# Pairing a minibinder strand with a DUF5615 protein

The starting design was a 68-residue minibinder that laid its first β-strand alongside a strand of its target, a DUF5615 domain-containing protein from Cytophagales. Every structure and outcome here is a computational prediction of binding, and none comes from an assay.

Target sequence: MSALHFIVDTQLPPVLATYLRRKGFNATHTINYPSAQFLSDPEIRSIAIEENRIIITKDEDFSDYYWVKGTPPRVLQLTLGNIRNNDLVDLIESNLPQIVTLFEQGAGFVIFGRTELIAY

Starting binder sequence: MNPHTKIFFLPKEYKGAIAIFERRGKDAILTIENSKGKEVVVLLKGDMSDEKIVEIAKRIYDEELKNQ

Backbone model:
């Protein structure tokens, strides 16, 4: 079982967190917290830091914070555009081993695009 | 900030092959892996453009991996 823990941002579907849990990861979605979809970006960062979770997001604000402050938290930023939930889960499934390896090798920030993964 | 790893998903005529570019200072390691897990590893310059990396990866696939 991987030591990587995740929190999925509000704008992404809860089914992504469900999928990650089925694969053996400790994954939550913002809907799993008392404030649910009303959690602010600073609150999501605080949760990620306290619970040692990688934030999965499509929002540039988390990535902008990373460029200024670094880790923690670590960030997986999706740059996939408009995507159906099933297609999103399929893309994650197809690339999950590479994503996990990048974070386990020490990446703080990973961009997941349609044609590439980029790790910083 | 410069990335330390890029993974390129080659076009579909390359049958799911990937190219893994890992910076090592001024140098880089490029690994091309076909869908069967067969690999070719080469040494490149660390400042190589994305387009050049993908071009090299396609050539190596065609020469060494597509029939493996």

Backbone hydrogen bonds joined the two strands, linking binder H4 and T5 to target A119, I7 to target L117, and F9 to target T115. Side chains covered this seam. F9 nestled among the target's N95, F112 and R114 through L117. I7 rested on target Q98, L102 and L117, and T5 also met L102. At the binder's N-terminus, M1 lay against target W67 and Y120, P3 against I118 and Y120, and H4 against Y120.

Each mutant was built from the running best, initially this design, and compared with it. Substitutions always refer to the binder.

## Along the paired strand

The mutant F8Y, E22L was predicted to diminish binding. F8, on the first strand, had only grazed target T115 and E116, while E22, on the second, had brushed target Q105. The mutant could not be placed on the target with confidence, and such faint starting contacts did not explain why.

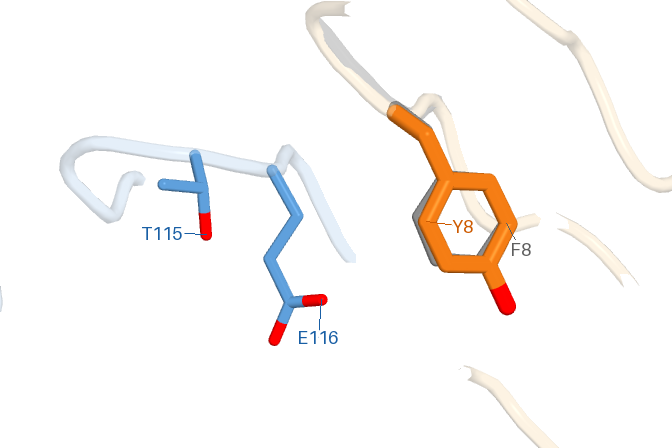
F8Y near target T115 and E116, with the old side chain gray, the new one orange and target residues blue. In every panel, a dashed line is a polar contact in that particular model; the discussion ignores those that don't recur across predictions.

P3I with I7L was far inferior by the score, and no reliable pose emerged. Both substitutions kept nonpolar side chains at packing sites, but changed their shapes. Proline restrains the backbone, and isoleucine's β-branch suits a strand better than leucine does. Either property may have mattered, P3's beside target I118 and Y120 or I7's beside target L102 and L117.

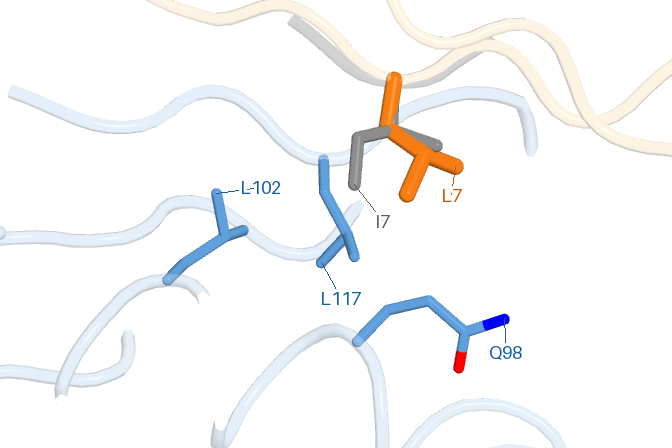
I7L beside target Q98, L102 and L117.

Combining P3L, F9M and E22Q was predicted to diminish binding greatly, and left the pose uncertain. F9 had been the most extensively packed residue, and a flexible methionine might fill its site by target F112 and L117 less well than a flat ring. Since the proline and E22 changed too, that remained an inference.

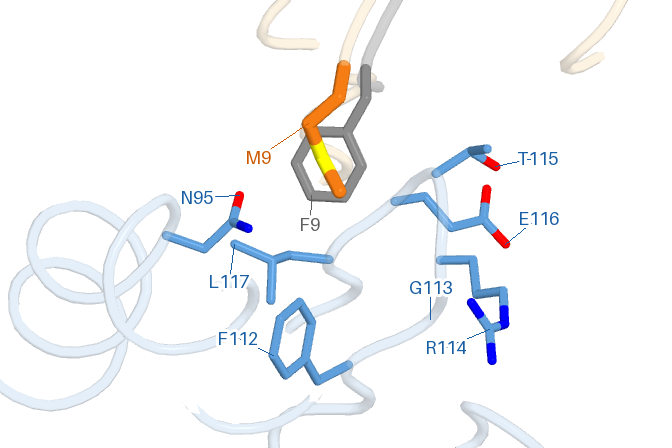
F9M among target N95, F112 and G113 through L117.

## The N-terminus and the target's Q105–A107 turn

H4R together with T5A was predicted to boost binding. H4 had offered a backbone bond to target A119 and packing against Y120. The longer R4 kept both, hydrogen-bonded to the backbone of target Q105, and lay along G106, A107 and A119. Arginine suits such a turn because its guanidinium group can donate hydrogen bonds to exposed carbonyls.

A5 gave up threonine's contact with target L102 but preserved the strand pairing, and binder K6 settled against target I118. The smaller alanine may have left room for the arginine, though their contributions were not separated. This mutant became the running best.

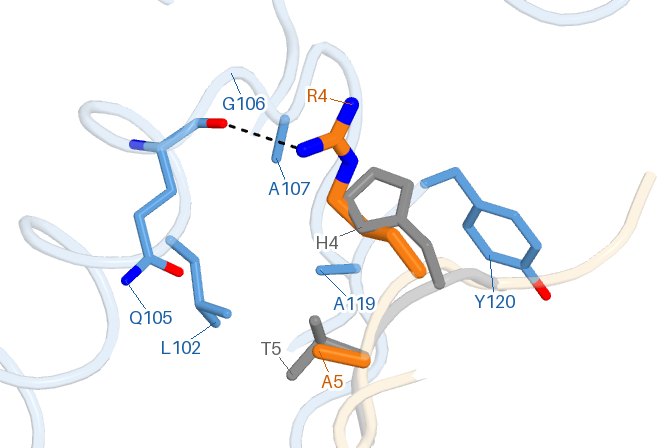
H4R and T5A with target L102, Q105 through A107, A119 and Y120.

The mutant M1Q, R23I, V41K was superior by the score and became the running best. Q1 stayed against target W67 but lacked methionine's contact with Y120. Positions 23 and 41, on the second and fourth strands, had no lasting target contact before or after. Elsewhere, binder I18 came to rest on target Q98, and I7's packing against L102 firmed up. A small shift in seating might have helped, but no single substitution could be credited. In this design, R4 bonded to the backbones of both target Q105 and G106.

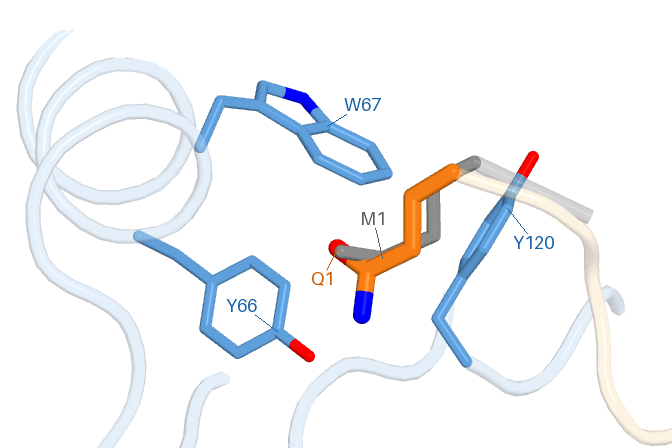
M1Q near target Y66, W67 and Y120.

## Side chains across the first strand

A5I, K6W and I7R together were far inferior by the score, with no dependable pose. A5 had contributed only its backbone bond, and K6 had been just skimming target L117 and I118. I7, however, had sat against the target's nonpolar L102 and L117, where burying a charge would probably be costly. Added bulk at positions 5 and 6 could also have interfered.

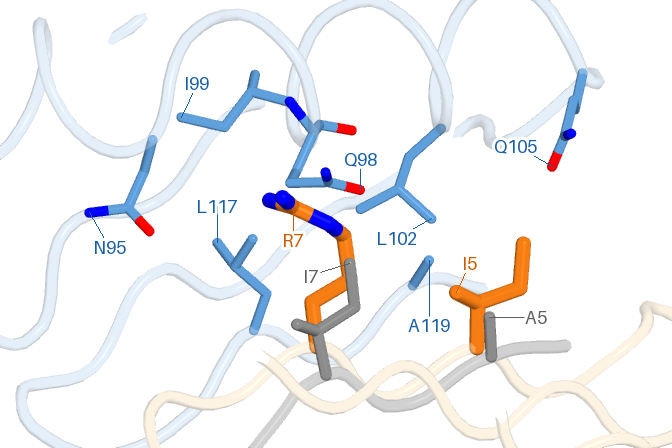
I7R and A5I, with the mutant laid onto the earlier design's pose, near target N95, Q98, I99, L102, Q105, L117 and A119.

Pairing A5W with F8M was predicted to diminish binding sharply. The tryptophan packed against target L102, Q105, A107 and A119 and hydrogen-bonded to Q105, while binder K6 gained a salt bridge to target E116. M8, like F8, hardly met the target. Meanwhile R4 lost its bond to the Q105 backbone and its packing on G106 and A107. The large ring seemed to compete with arginine for the turn, a reminder that new contacts can displace existing ones.

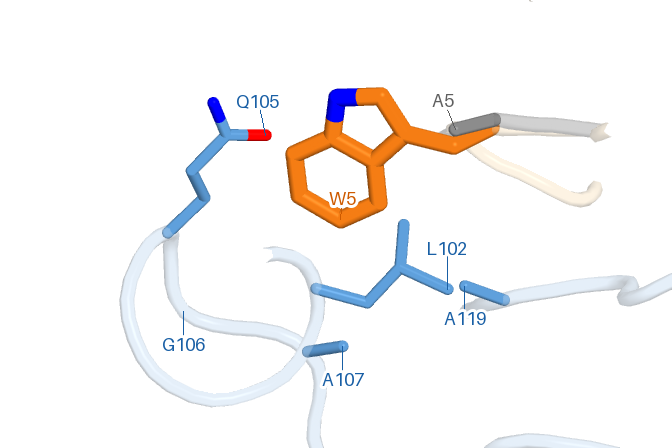
A5W against target L102, Q105 through A107 and A119.

The mutant Q1M, R4K, K6Q was far inferior by the score. M1 recovered its contact with target Y120, and Q6 hydrogen-bonded to target E116 and packed against I118. K4 kept the positive charge and the bond to the target's G106 backbone, but lost the Q105 bond and the packing on G106, A107 and A119. This suggested that arginine's broad, flat tip offered something that charge alone did not.

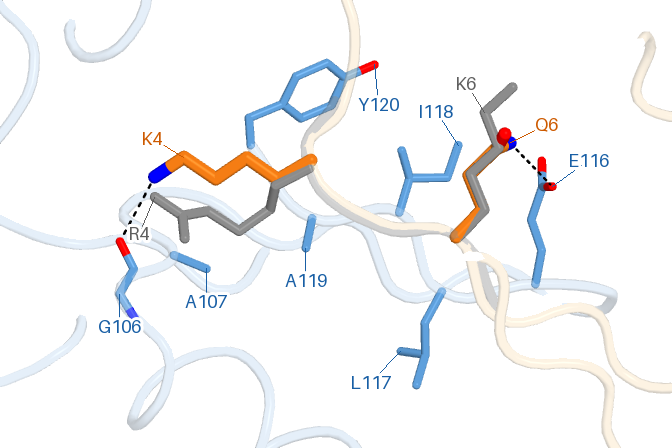
R4K and K6Q with target G106, A107 and E116 through Y120.

R4H, A5T and K41V, all returns to starting residues, were predicted to diminish binding substantially. T5 regained target L102, but H4 made no contact with the turn, and binder Q1 slipped off target W67. Position 41 remained clear of the target. The result supported the pairing of R4 with A5, again without separating them.

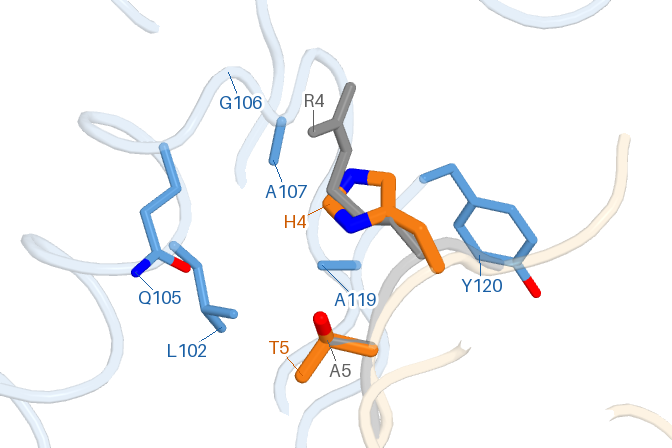
R4H and A5T near target L102, Q105 through A107, A119 and Y120.

With R4Y, F8Y and D50N, the design was far inferior by the score. Y4 bonded to the backbone of target A107 and packed against A107, A119 and Y120, but did not reproduce arginine's bonds to Q105 and G106. Y8 remained marginal. D50N, in the binder's helix, removed a negative charge close to target E116. Any relief from that repulsion was apparently outweighed, plausibly by the change at the turn.

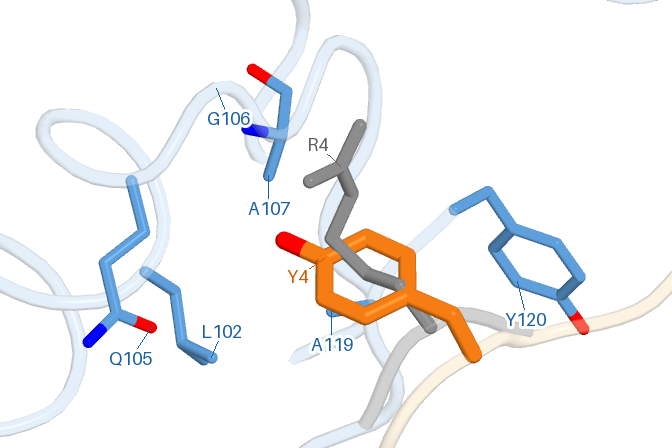
R4Y beside target L102, Q105 through A107, A119 and Y120.

K6Y, I7R and F8Y were jointly predicted to diminish binding greatly, and the pose was again unresolved. Positions 6 and 8 had made only glancing contacts, whereas I7 had packed on target Q98, L102 and L117. Both mutants carrying R7 thus lacked a trustworthy pose, consistent with a need for a nonpolar residue there, although both also put an aromatic ring at position 6.

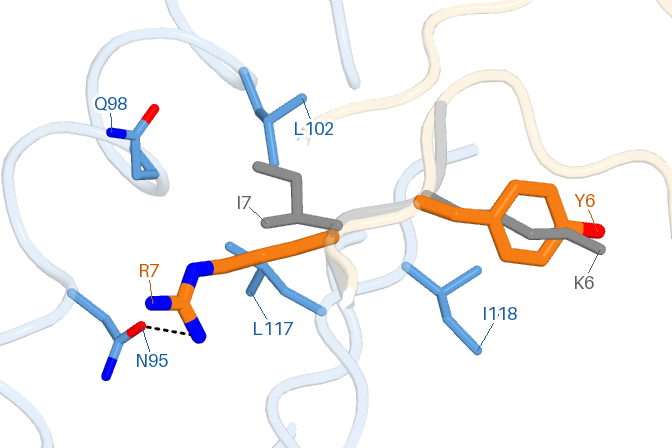
I7R and K6Y near target N95, Q98, L102, L117 and I118.

The mutant P3L, A5F was far inferior by the score. L3 lay against target Y120 as proline had, F5 added packing on target L102 and A119, and Q1 gained packing and a hydrogen bond to the backbone of target Y66. However, R4 lost its Q105 bond and A119 packing, and binder I18 left target Q98. As with tryptophan, a ring at position 5 appeared to unsettle the neighboring arginine.

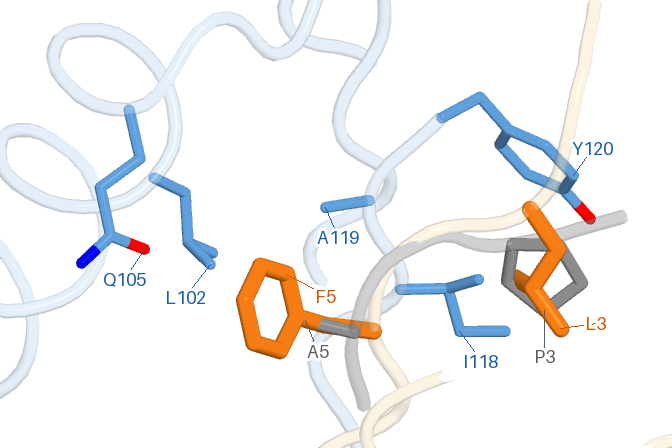
A5F and P3L with target L102, Q105 and I118 through Y120.

## The rim and the surrounding scaffold

N2L, K6M and E33F together were predicted to diminish binding. L2 only brushed target Y120, as N2 had, and M6 packed against target I118. On the third strand, F33 lost glutamate's faint contact with target Q98. Binder I7 also came away from target L102, and I18 from Q98. Greasier side chains at the rim may have disturbed the seating more than they added.

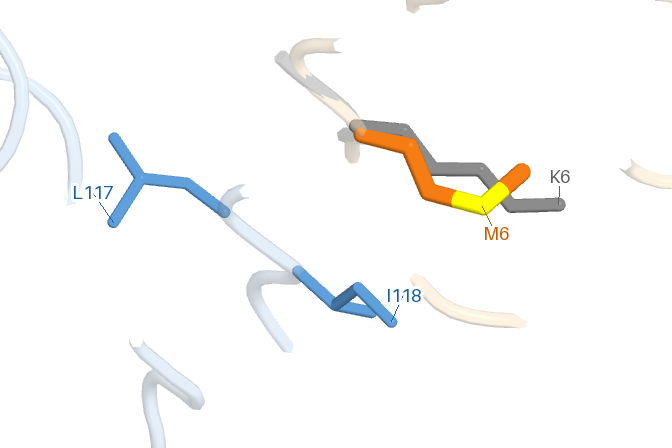
K6M beside target L117 and I118.

R4E with I23R was far inferior by the score. E4 retained only the backbone bond to target A119, and binder I18 lost target Q98. R23, like I23, made no lasting target contact. Glutamate's carboxylate cannot donate hydrogen bonds to carbonyls, which would explain why it did not engage the turn.

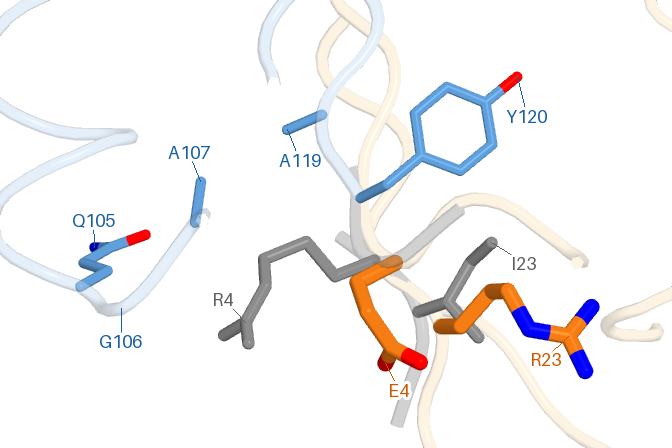
R4E and I23R, with target Q105 through A107, A119 and Y120.

The mutant N2D, F8L, E22D was predicted to diminish binding. D2 and D22 stayed at the fringes of target Y120 and Q105, respectively, and L8 packed against target E116 where F8 had only grazed it. These contacts gave no clear reason for the decline.

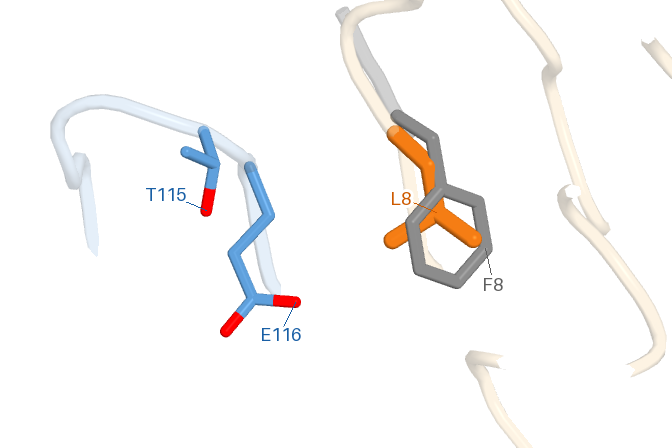
F8L near target T115 and E116.

E33R, L43I and R59E together were predicted to boost binding, making this mutant the running best. R33 gave up the faint contact of E33 with target Q98. Position 43, on the fourth strand, and position 59, in the helix, stayed clear of the target throughout. The contacts did not explain the gain, which might have come through the binder's own fold or charge distribution.

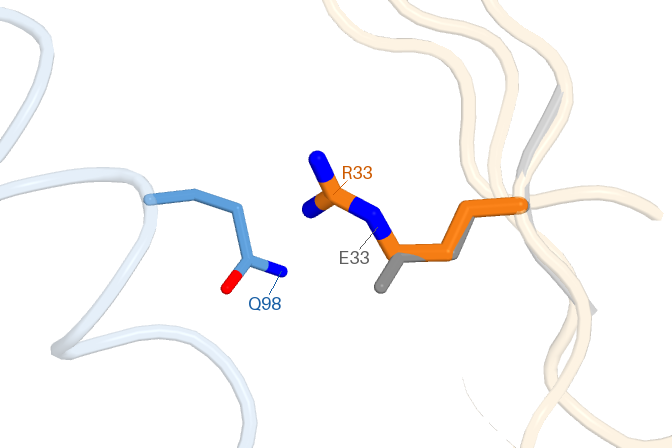
E33R near target Q98.

## The whole interface

That mutant was the best overall, far superior to the start by the score and with a confidently predicted interface. It carried M1Q, H4R, T5A, R23I, E33R, V41K, L43I and R59E.

Final binder sequence: QNPRAKIFFLPKEYKGAIAIFEIRGKDAILTIRNSKGKEVKVILKGDMSDEKIVEIAKEIYDEELKNQ

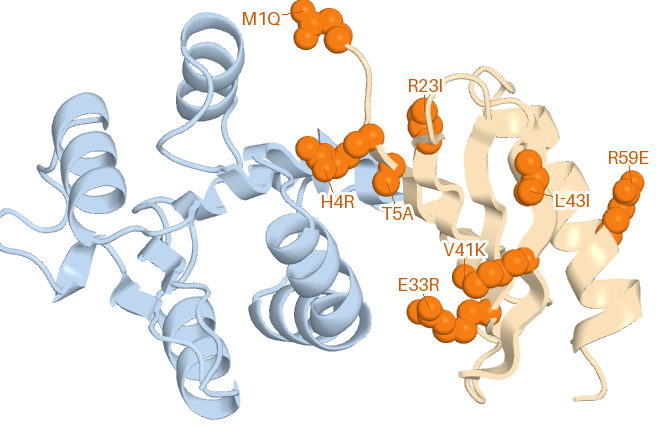
The final complex, with the target pale blue, the binder pale orange and side chains that differ from the start as orange spheres.

The predictions favored a binder strand paired with target T115, L117 and A119. Along it, they favored arginine at position 4 to reach the backbone of target Q105 and G106, a small alanine at 5, isoleucine at 7 against target L102 and L117, and phenylalanine at 9 beside target F112. P3 on target I118 and Y120, Q1 on W67, K6 on I118 and I18 on Q98 completed the contact surface.

They disfavored mutants that replaced R4, even with lysine, enlarged position 5, put a charge at 7, or exchanged P3 or F9. Because substitutions always came in groups, these preferences were inferences. Extra contacts at the rim did not make up for disturbing the strand and turn, so the predictions favored preserving that arrangement before adding to it.